The site on chorismate lyase addressed here poses a mixed chemical problem: greasy, proline-rich surface lies beside acidic side chains, an arginine and stretches of exposed backbone. A binder must cover the first without leaving the others unsatisfied. The enzyme, here from Pseudoalteromonas, releases pyruvate from chorismate to give 4-hydroxybenzoate. All structures and binding outcomes below were computed, and none was measured in an experiment.

Target, chorismate lyase (possibly one domain of it): MIVLKHPLSIDFSWQSSLSELSVPAALKPVLSDTGSLTERLKQKSADFKVVVLNEQPITAKLWGETAHDYICREVLLYCDEVVQVYAQSWISIPACEKGVEQLGDTPLGEVLFQNELWQRSELEMAEVESREELAQLLKRSDITRMPIFARRRIFSQSEAHVMVCEVFLPEVLDAA
Starting binder, a 63-residue minibinder: MSREERRRELIEELERLEREIRRLERILKENPPKNPRERRWVKWELEYAQAKYEKVEKKLEEL

In silico complex, binder last:
């Protein structure tokens, strides 16, 4: 019913500790896993797929006290035709110049986790406050009635940084 | 709000959550959804209620 504005809002109450959130016990290992989400999803599925929803330039203040220019990329991650995760990647222009922007179907994690020059911030977690937008995007009204959780972190290298935000649907807990 | 009034509100919330937890536990034990996806949603809801119960308990102890 609403007109979706991309990227979807991720202006949530971000917390640095799981103790500040009411997270289902089964989701805690997923939400707090510091490794590659992409590898986790590939391991539990026969067919892993990334669908790019949107990619646009945006100037914003995400890191430090100054605004930076980003390419904001929205994707859906599928396991065996079932959506698992909605994700946003905010790729700073210096990060694009290091080759991060040319990912196509290549999962962002392969670039960022395999290169030891990228430092990783601690994870922050939140309960999603924009469930109606997500429900409309996915054409799933049931999402508005269930608690949904997200995490984010920043990868940095010199002046380059990438913020990755991942919103987990309950299906992320399904066995392969 | 007074300390006593806040305490009462937390206790009432614990009681509400306890009833919800028992309801969900009974569904999983006695009449689980046949669809695995729906069954996991019930379990998700139960774990969420349990996590909320623990958080409210902590608030009551700190009061």
């Amino acid at each position: 019913m609403i007109v979706l504005k991309h990227p979807l809002s991720i202006d949530f109450s971000w917390q640095s500790s799981l103790s500040e959130l009411s997270v289902p016990a089964a989701l805690k290992p997923v939400l707090s896993d510091t490794g590659s989400l992409t590898e986790r999803l590939k391991q539990k599925s026969a067919d892993f797929k990334v669908v790019v929803l949107n990619e646009q330039p945006i100037t914003a203040k995400l890191w430090g006290e100054t605004a930076h220019d980003y390419i904001c990329r929205e994707v859906l991650l599928y396991c065996d035709e079932v959506v698992q995760v909605y994700a946003q990647s905010w790729i700073s222009i210096p990060a694009c110049e290091k080759g991060v922007e040319q990912l196509g179907d290549t999962p962002l994690g392969e670039v960022l986790f395999q290169n030891e020059l990228w430092q990783r911030s601690e994870l922050e977690m939140a309960e999603v406050e924009s469930r109606e937008e997500l429900a409309q995007l996915l054409k799933r009204s049931d999402i508005t009635r269930m608690p949904i959780f997200a995490r984010r972190r920043i990868f940095s290298q010199s002046e380059a940084h990438v913020m990755v935000c991942e919103v987990f649907l309950p299906e992320v807990l399904d066995a392969a | 709000m007074s300390r006593e009034e806040r305490r009462r509100e937390l206790i009432e919330e614990l009681e509400r959550l306890e009833r919800e937890i028992r309801r969900l536990e009974r569904i999983l034990k006695e009449n689980p959804p046949k669809n695995p996806r729906e069954r996991r949603w019930v379990k998700w809801e139960l774990e969420y209620a349990q996590a909320k119960y623990e958080k409210v308990e902590k608030k009551l102890e700190e009061l």

The binder met the target through its second helix. In the starting model, binder Trp44 sat centrally against target Pro24, Leu27, Pro147, Phe149, Pro170 and Leu173, and its side chain hydrogen-bonded to the backbone of Pro147. Toward one end of the helix, binder Arg37 and Arg40 formed salt bridges with target Glu171 and Asp174, and Trp41 lay on Asp142, Met146 and Pro170. Toward the other, Glu47 hydrogen-bonded to the backbone of target Ala25 and Ala26, Tyr48 bonded to Glu127, Ala51 and Lys52 touched Ser22, and Lys55 bonded to the backbone of Glu20. This design was the first parent, the best design so far against which each trial was compared.

The first trial paired W41Y with E47Q. Following these substitutions, the complex with the target was predicted to be far less stable, and the parent was kept. Trp41 had covered target Met146 and Pro170, while Glu47 had held the backbone of Ala25 and Ala26. No reliable placement emerged for the new side chains. Glutamine is similar in size to glutamate but lacks its charge, which may have mattered; the pair was not separated.

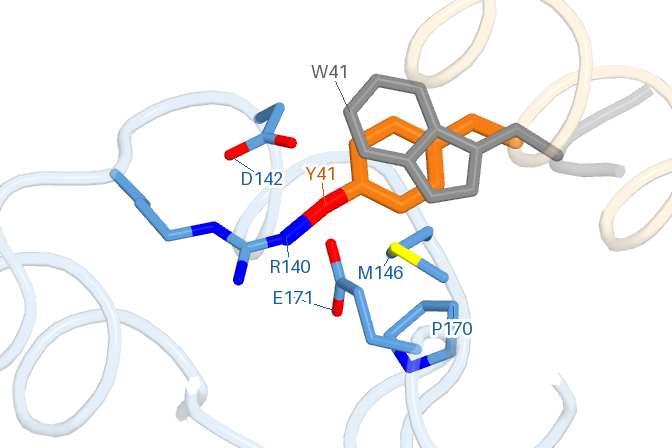
Close-up of W41Y near target Arg140, Asp142, Met146, Pro170 and Glu171, with the old side chain gray, the new one orange and target residues blue. Only one of the repeated predictions is pictured each time, with dashes for its possible hydrogen bonds; the description keeps to bonds found in a majority of the models.

The second trial combined R40I and W41F. The modelled binder held the target more loosely than the parent, which stayed in place. Arg40 had paired with target Asp174 and lain on Pro170 and Glu171, beside Trp41. The variant's contacts could not be read with confidence. Isoleucine cannot form a salt bridge, a plausible part of the loss.

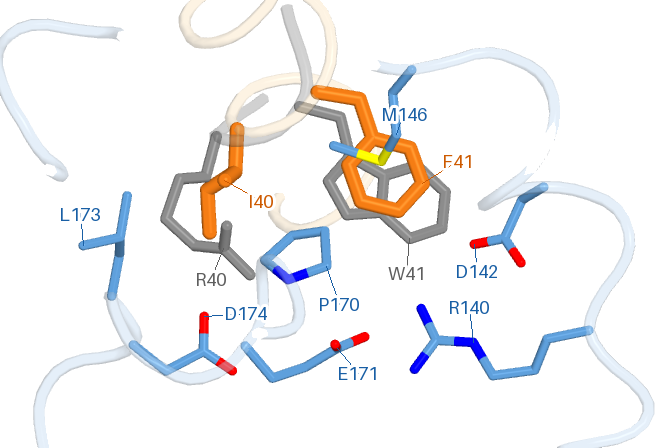
Close-up of R40I and W41F, with target Arg140, Asp142, Met146, Pro170, Glu171, Leu173 and Asp174.

The third trial joined R40L to E47V. Once these were made, the binder was predicted to grip the target much more loosely than the parent did, so neither was carried forward. The parent's Arg40 salt bridge to target Asp174 and Glu47 hydrogen bonds to the Ala25 and Ala26 backbone were both at stake. Neither leucine nor valine has a polar side chain to replace them, though the model gave no dependable view of the new interface.

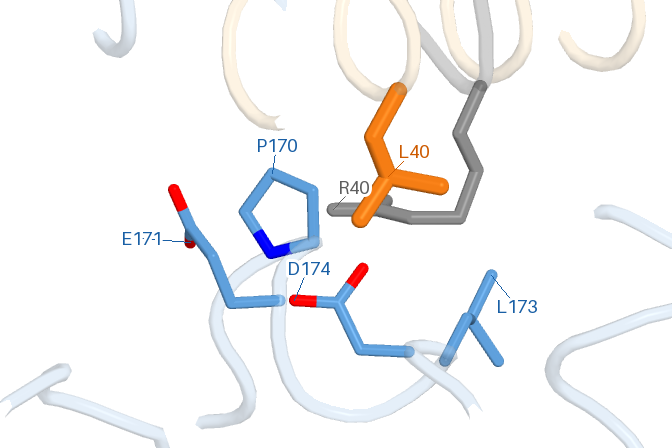
Close-up of R40L, with target Pro170, Glu171, Leu173 and Asp174.

The fourth trial introduced E47K and A51Y. With both in place, the interaction with the target was predicted to be undermined, and the parent stood. Glu47 had bonded to the backbone of target Ala25 and Ala26; Ala51, one turn along, had rested on Ser22. Lysine reverses the charge at 47 and tyrosine adds much bulk at 51. Either change could have disturbed the fit, but the uncertain pose did not show which.

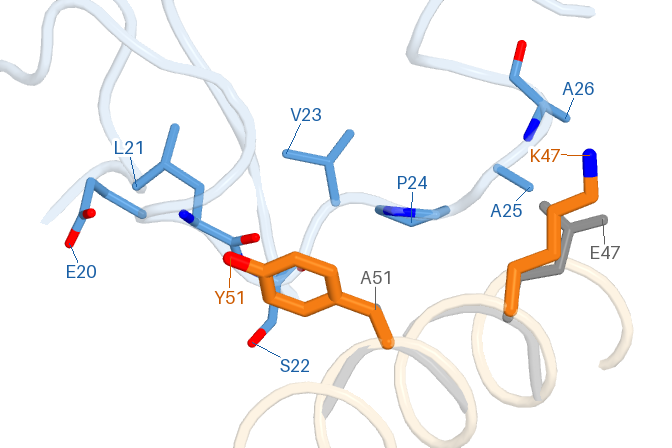
E47K and A51Y laid onto the earlier design's pose, with target Glu20, Leu21, Ser22, Val23, Pro24, Ala25 and Ala26.

The fifth trial made R37I and E47I. Together they were expected to weaken binding greatly, and the parent was retained. Arg37 had formed a salt bridge with target Glu171 while lying close to the like-charged Arg140. Isoleucine would remove that repulsion but also the salt bridge, and at 47 it could not replace glutamate's polar bonds. The variant's own arrangement remained unresolved.

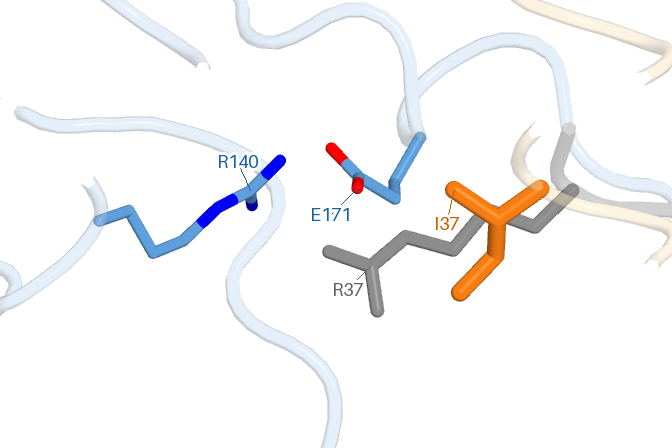
R37I laid onto the earlier design's pose, with target Arg140 and Glu171.

The sixth trial placed two arginines, E47R and Y48R. Following these substitutions, the complex was predicted to be much less stable than the parent, which was kept. Tyr48 had lain on target Ser22, Pro147 and Phe149 and hydrogen-bonded to Glu127. Arginine has no aromatic ring to offer that greasy surface, a likely cost alongside the charge reversal at 47. The model could not settle where either arginine went.

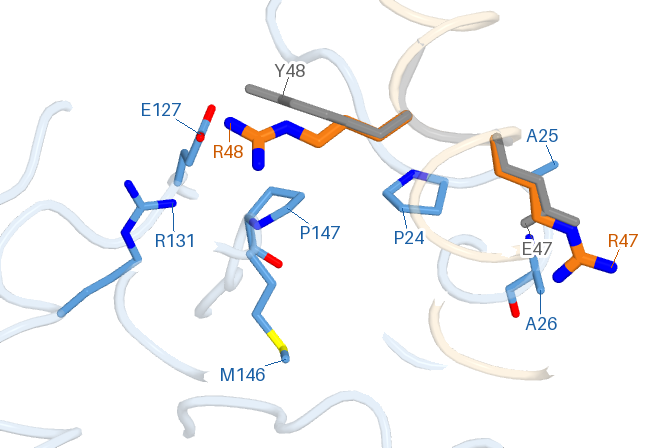
E47R and Y48R laid onto the earlier design's pose, with target Pro24, Ala25, Ala26, Glu127, Arg131, Met146 and Pro147.

The seventh trial tested R40K with E47M. The modelled binder held the target far more loosely than the parent, which remained. Lysine kept the positive charge opposite target Asp174, whereas methionine removed the carboxylate that had bonded to the Ala25 and Ala26 backbone. That second loss may have contributed, but without a trustworthy pose the two effects could not be divided.

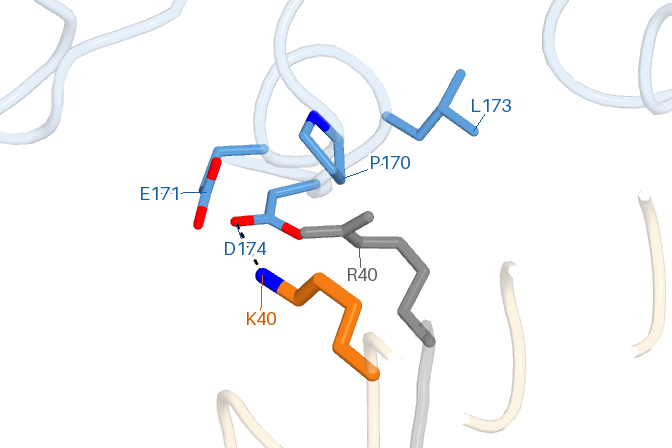
Close-up of R40K, with target Pro170, Glu171, Leu173 and Asp174.

The eighth trial brought in R40M and W44Y. Once these were made, the binder was predicted to grip the target far more tightly than the parent did, and the pair became the new parent. Met40 gave up the salt bridge and lay on target Leu173 and Asp174. Tyr44 kept its side-chain bond to the Pro147 backbone and its contact with Pro24, Pro170 and Leu173, but left Leu27 and Phe149. Arg37 shifted its salt bridge from Glu171 to Asp174, away from Arg140. Relief from that like charge may have helped; the two substitutions were never tested apart.

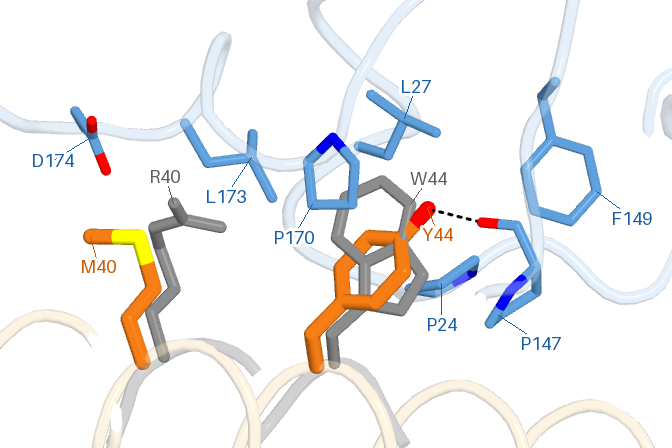
Close-up of R40M and W44Y, with target Pro24, Leu27, Pro147, Phe149, Pro170, Leu173 and Asp174.

The ninth trial added E45L and K55L. With both in place, the interaction with the target was predicted to be strengthened, and they were carried forward. Glu45 had made no steady contact; Leu45 lay against target Pro147. Lys55 had bonded to the backbone of Glu20, and Leu55 instead rested on that residue. Arg37 also regained its salt bridge with Glu171. Added greasy contact at Pro147 is one plausible source of the gain.

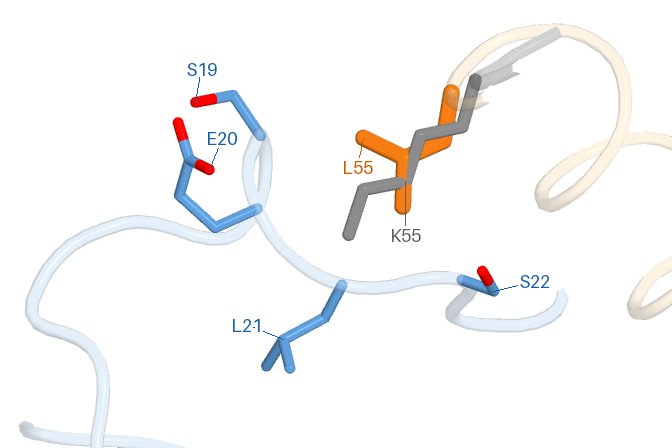
Close-up of K55L, with target Ser19, Glu20, Leu21 and Ser22.

The tenth trial combined Y48L and K52Y. They were expected to weaken binding greatly, and the parent was unchanged. Tyr48 had touched target Ser22, Pro24, Pro147 and Phe149 while bonding to Glu127; Lys52 had met only Ser22. Leucine is greasy but has no hydroxyl with which to keep the Glu127 bond, a probable penalty. The new contacts were not confidently modelled.

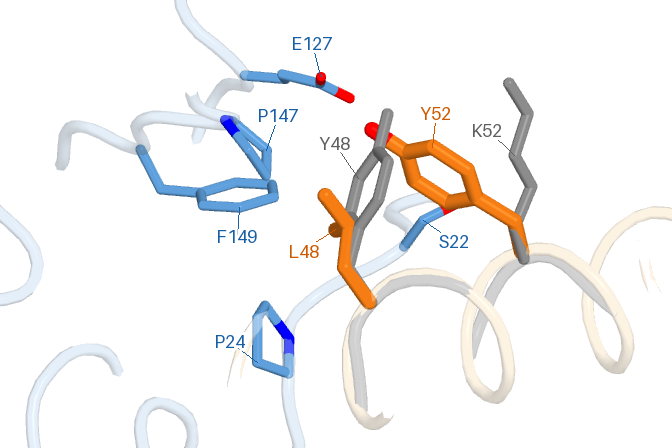
Y48L and K52Y laid onto the earlier design's pose, with target Ser22, Pro24, Glu127, Pro147 and Phe149.

The eleventh trial made L45Q and E47K. Following these substitutions, the complex was predicted to be far less stable, and the parent was kept. Leu45 had covered target Pro147, and Glu47 had held the backbone of Ala25 and Ala26. Glutamine is a more polar partner for proline, while lysine again reversed the charge at 47. Both may have hurt, though the pose was too uncertain to apportion blame.

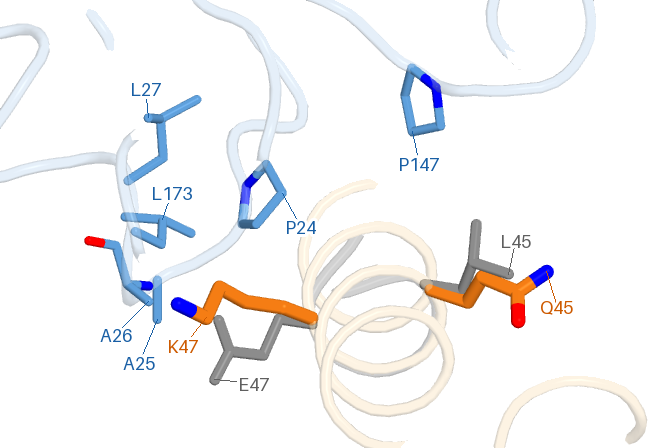
L45Q and E47K laid onto the earlier design's pose, with target Pro24, Ala25, Ala26, Leu27, Pro147 and Leu173.

The twelfth trial paired Y44F with L45M. The modelled binder held the target more loosely than the parent, which stayed. This variant could be inspected: Met45 still lay on target Pro147, but Phe44 lost contact with Pro170 and the hydrogen bond to the Pro147 backbone. Phenylalanine lacks tyrosine's hydroxyl, which probably explains the missing bond. New contacts, from Glu47 to Ala25 and from Lys58 to Glu20, evidently did not compensate.

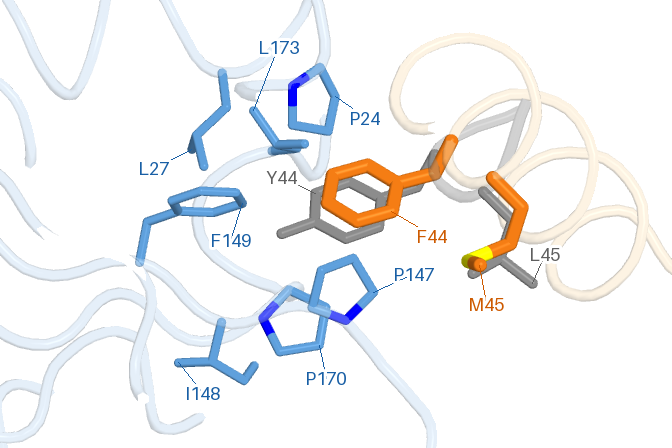
Close-up of Y44F and L45M, with target Pro24, Leu27, Pro147, Ile148, Phe149, Pro170 and Leu173.

The thirteenth trial set Y44F beside E47T. Once these were made, the binder was predicted to grip the target much more loosely than the parent did, and neither was adopted. Tyr44 had bonded to the backbone of target Pro147, and Glu47 to that of Ala25 and Ala26. Phenylalanine cannot make the first bond, and threonine is shorter and uncharged at the second site. No firm pose showed what replaced them.

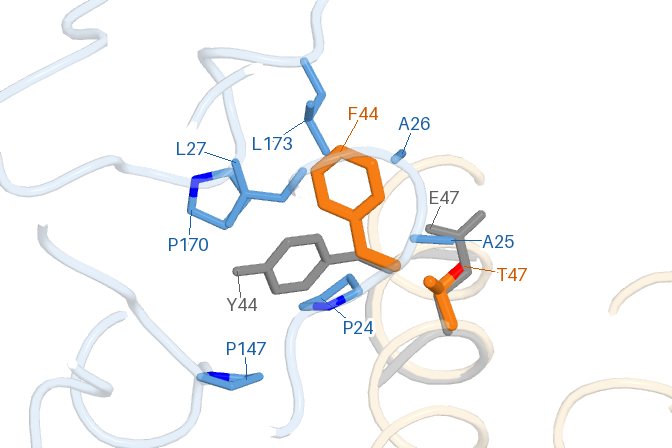
Y44F and E47T laid onto the earlier design's pose, with target Pro24, Ala25, Ala26, Leu27, Pro147, Pro170 and Leu173.

The fourteenth trial introduced Y44Q and K58L. With both in place, the interaction with the target was predicted to be severely undermined, and the parent held. Tyr44 had covered target Pro24, Pro147, Pro170 and Leu173, whereas Lys58 had only grazed Ser19. Glutamine has no aromatic ring for that proline-rich surface, a likely reason for the loss, although the variant's placement was unclear.

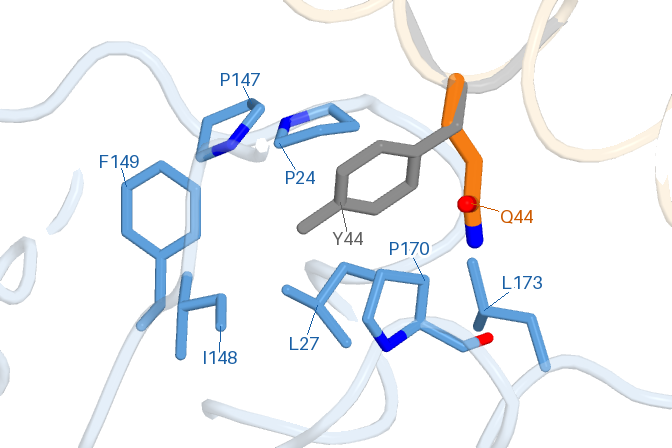
Y44Q laid onto the earlier design's pose, with target Pro24, Leu27, Pro147, Ile148, Phe149, Pro170 and Leu173.

The fifteenth trial tested W41M and E47Y. They were expected to weaken binding greatly, so the parent remained. Trp41 had lain on target Met146 and Pro170, and Glu47 had bonded to the Ala25 and Ala26 backbone. Methionine removes an aromatic ring and tyrosine removes a negative charge; either may have contributed. The interface could not be modelled confidently enough to say more.

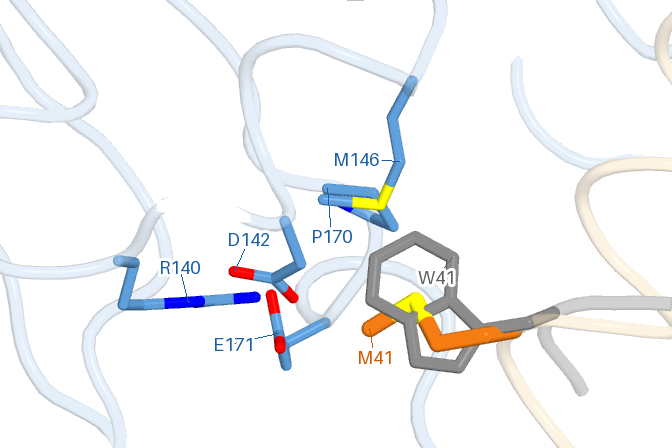
Close-up of W41M, with target Arg140, Asp142, Met146, Pro170 and Glu171.

The sixteenth trial combined W41Y with K58R. Following these substitutions, the complex was predicted to be more stable than the parent, and both were kept. Tyr41 stayed on target Met146 and Pro170 and added hydrogen bonds to Arg140 and Glu171. Arg58 bonded to the backbone of Ser19 and formed a salt bridge with Glu20. Arg37 gave up Glu171 but touched Val82. The new polar contacts plausibly account for the gain, in shares that remain unknown.

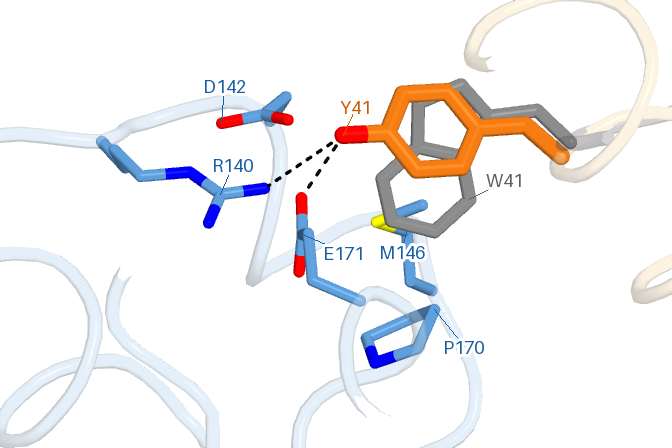
Close-up of W41Y, with target Arg140, Asp142, Met146, Pro170 and Glu171.

The best design overall was this last one, carrying R40M, W41Y, W44Y, E45L, K55L and K58R, and it was predicted to bind far more tightly than the starting binder.

Best design: MSREERRRELIEELERLEREIRRLERILKENPPKNPRERMYVKYLLEYAQAKYELVERKLEEL

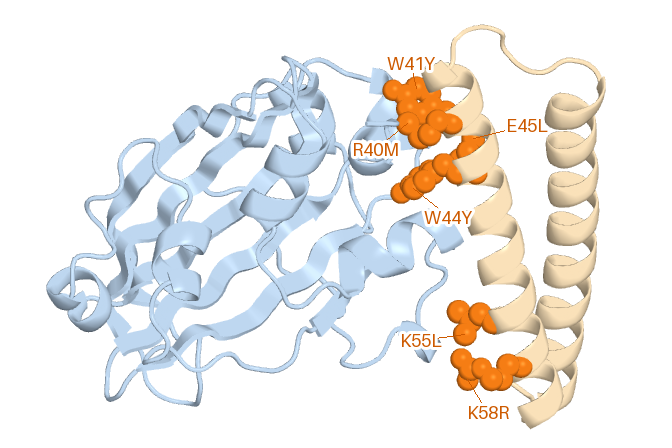
The whole complex, with the target pale blue, the binder pale orange and the side chains that differ from the start shown as orange spheres.

For this target, the predictions favor a helix that offers aromatic rings with hydroxyls to the proline-rich surface and well-placed charges around it. Tyrosine suited position 44, where phenylalanine and glutamine appeared only in losing pairs, and position 48, where arginine and leucine did likewise. At 41, tyrosine lost beside E47Q but gained beside K58R in a later parent, so its value may depend on its surroundings.

Glutamate at 47 is the most consistent lesson: every trial that replaced it, whether with a polar, greasy, aromatic or positively charged residue, was predicted to be worse. Each had a companion substitution, so the case is strong but not isolated. Methionine at 40 and leucine at 45 and 55 belonged to improving pairs, as did arginine at 58, which reached Glu20. Arginine at 37 is worth keeping for its acidic partners, Glu171 and Asp174. The predictions advise against giving up the polar bonds at 44, 47 and 48, and urge caution with bulk at 51 and 52, where tyrosine was tried only in losing pairs.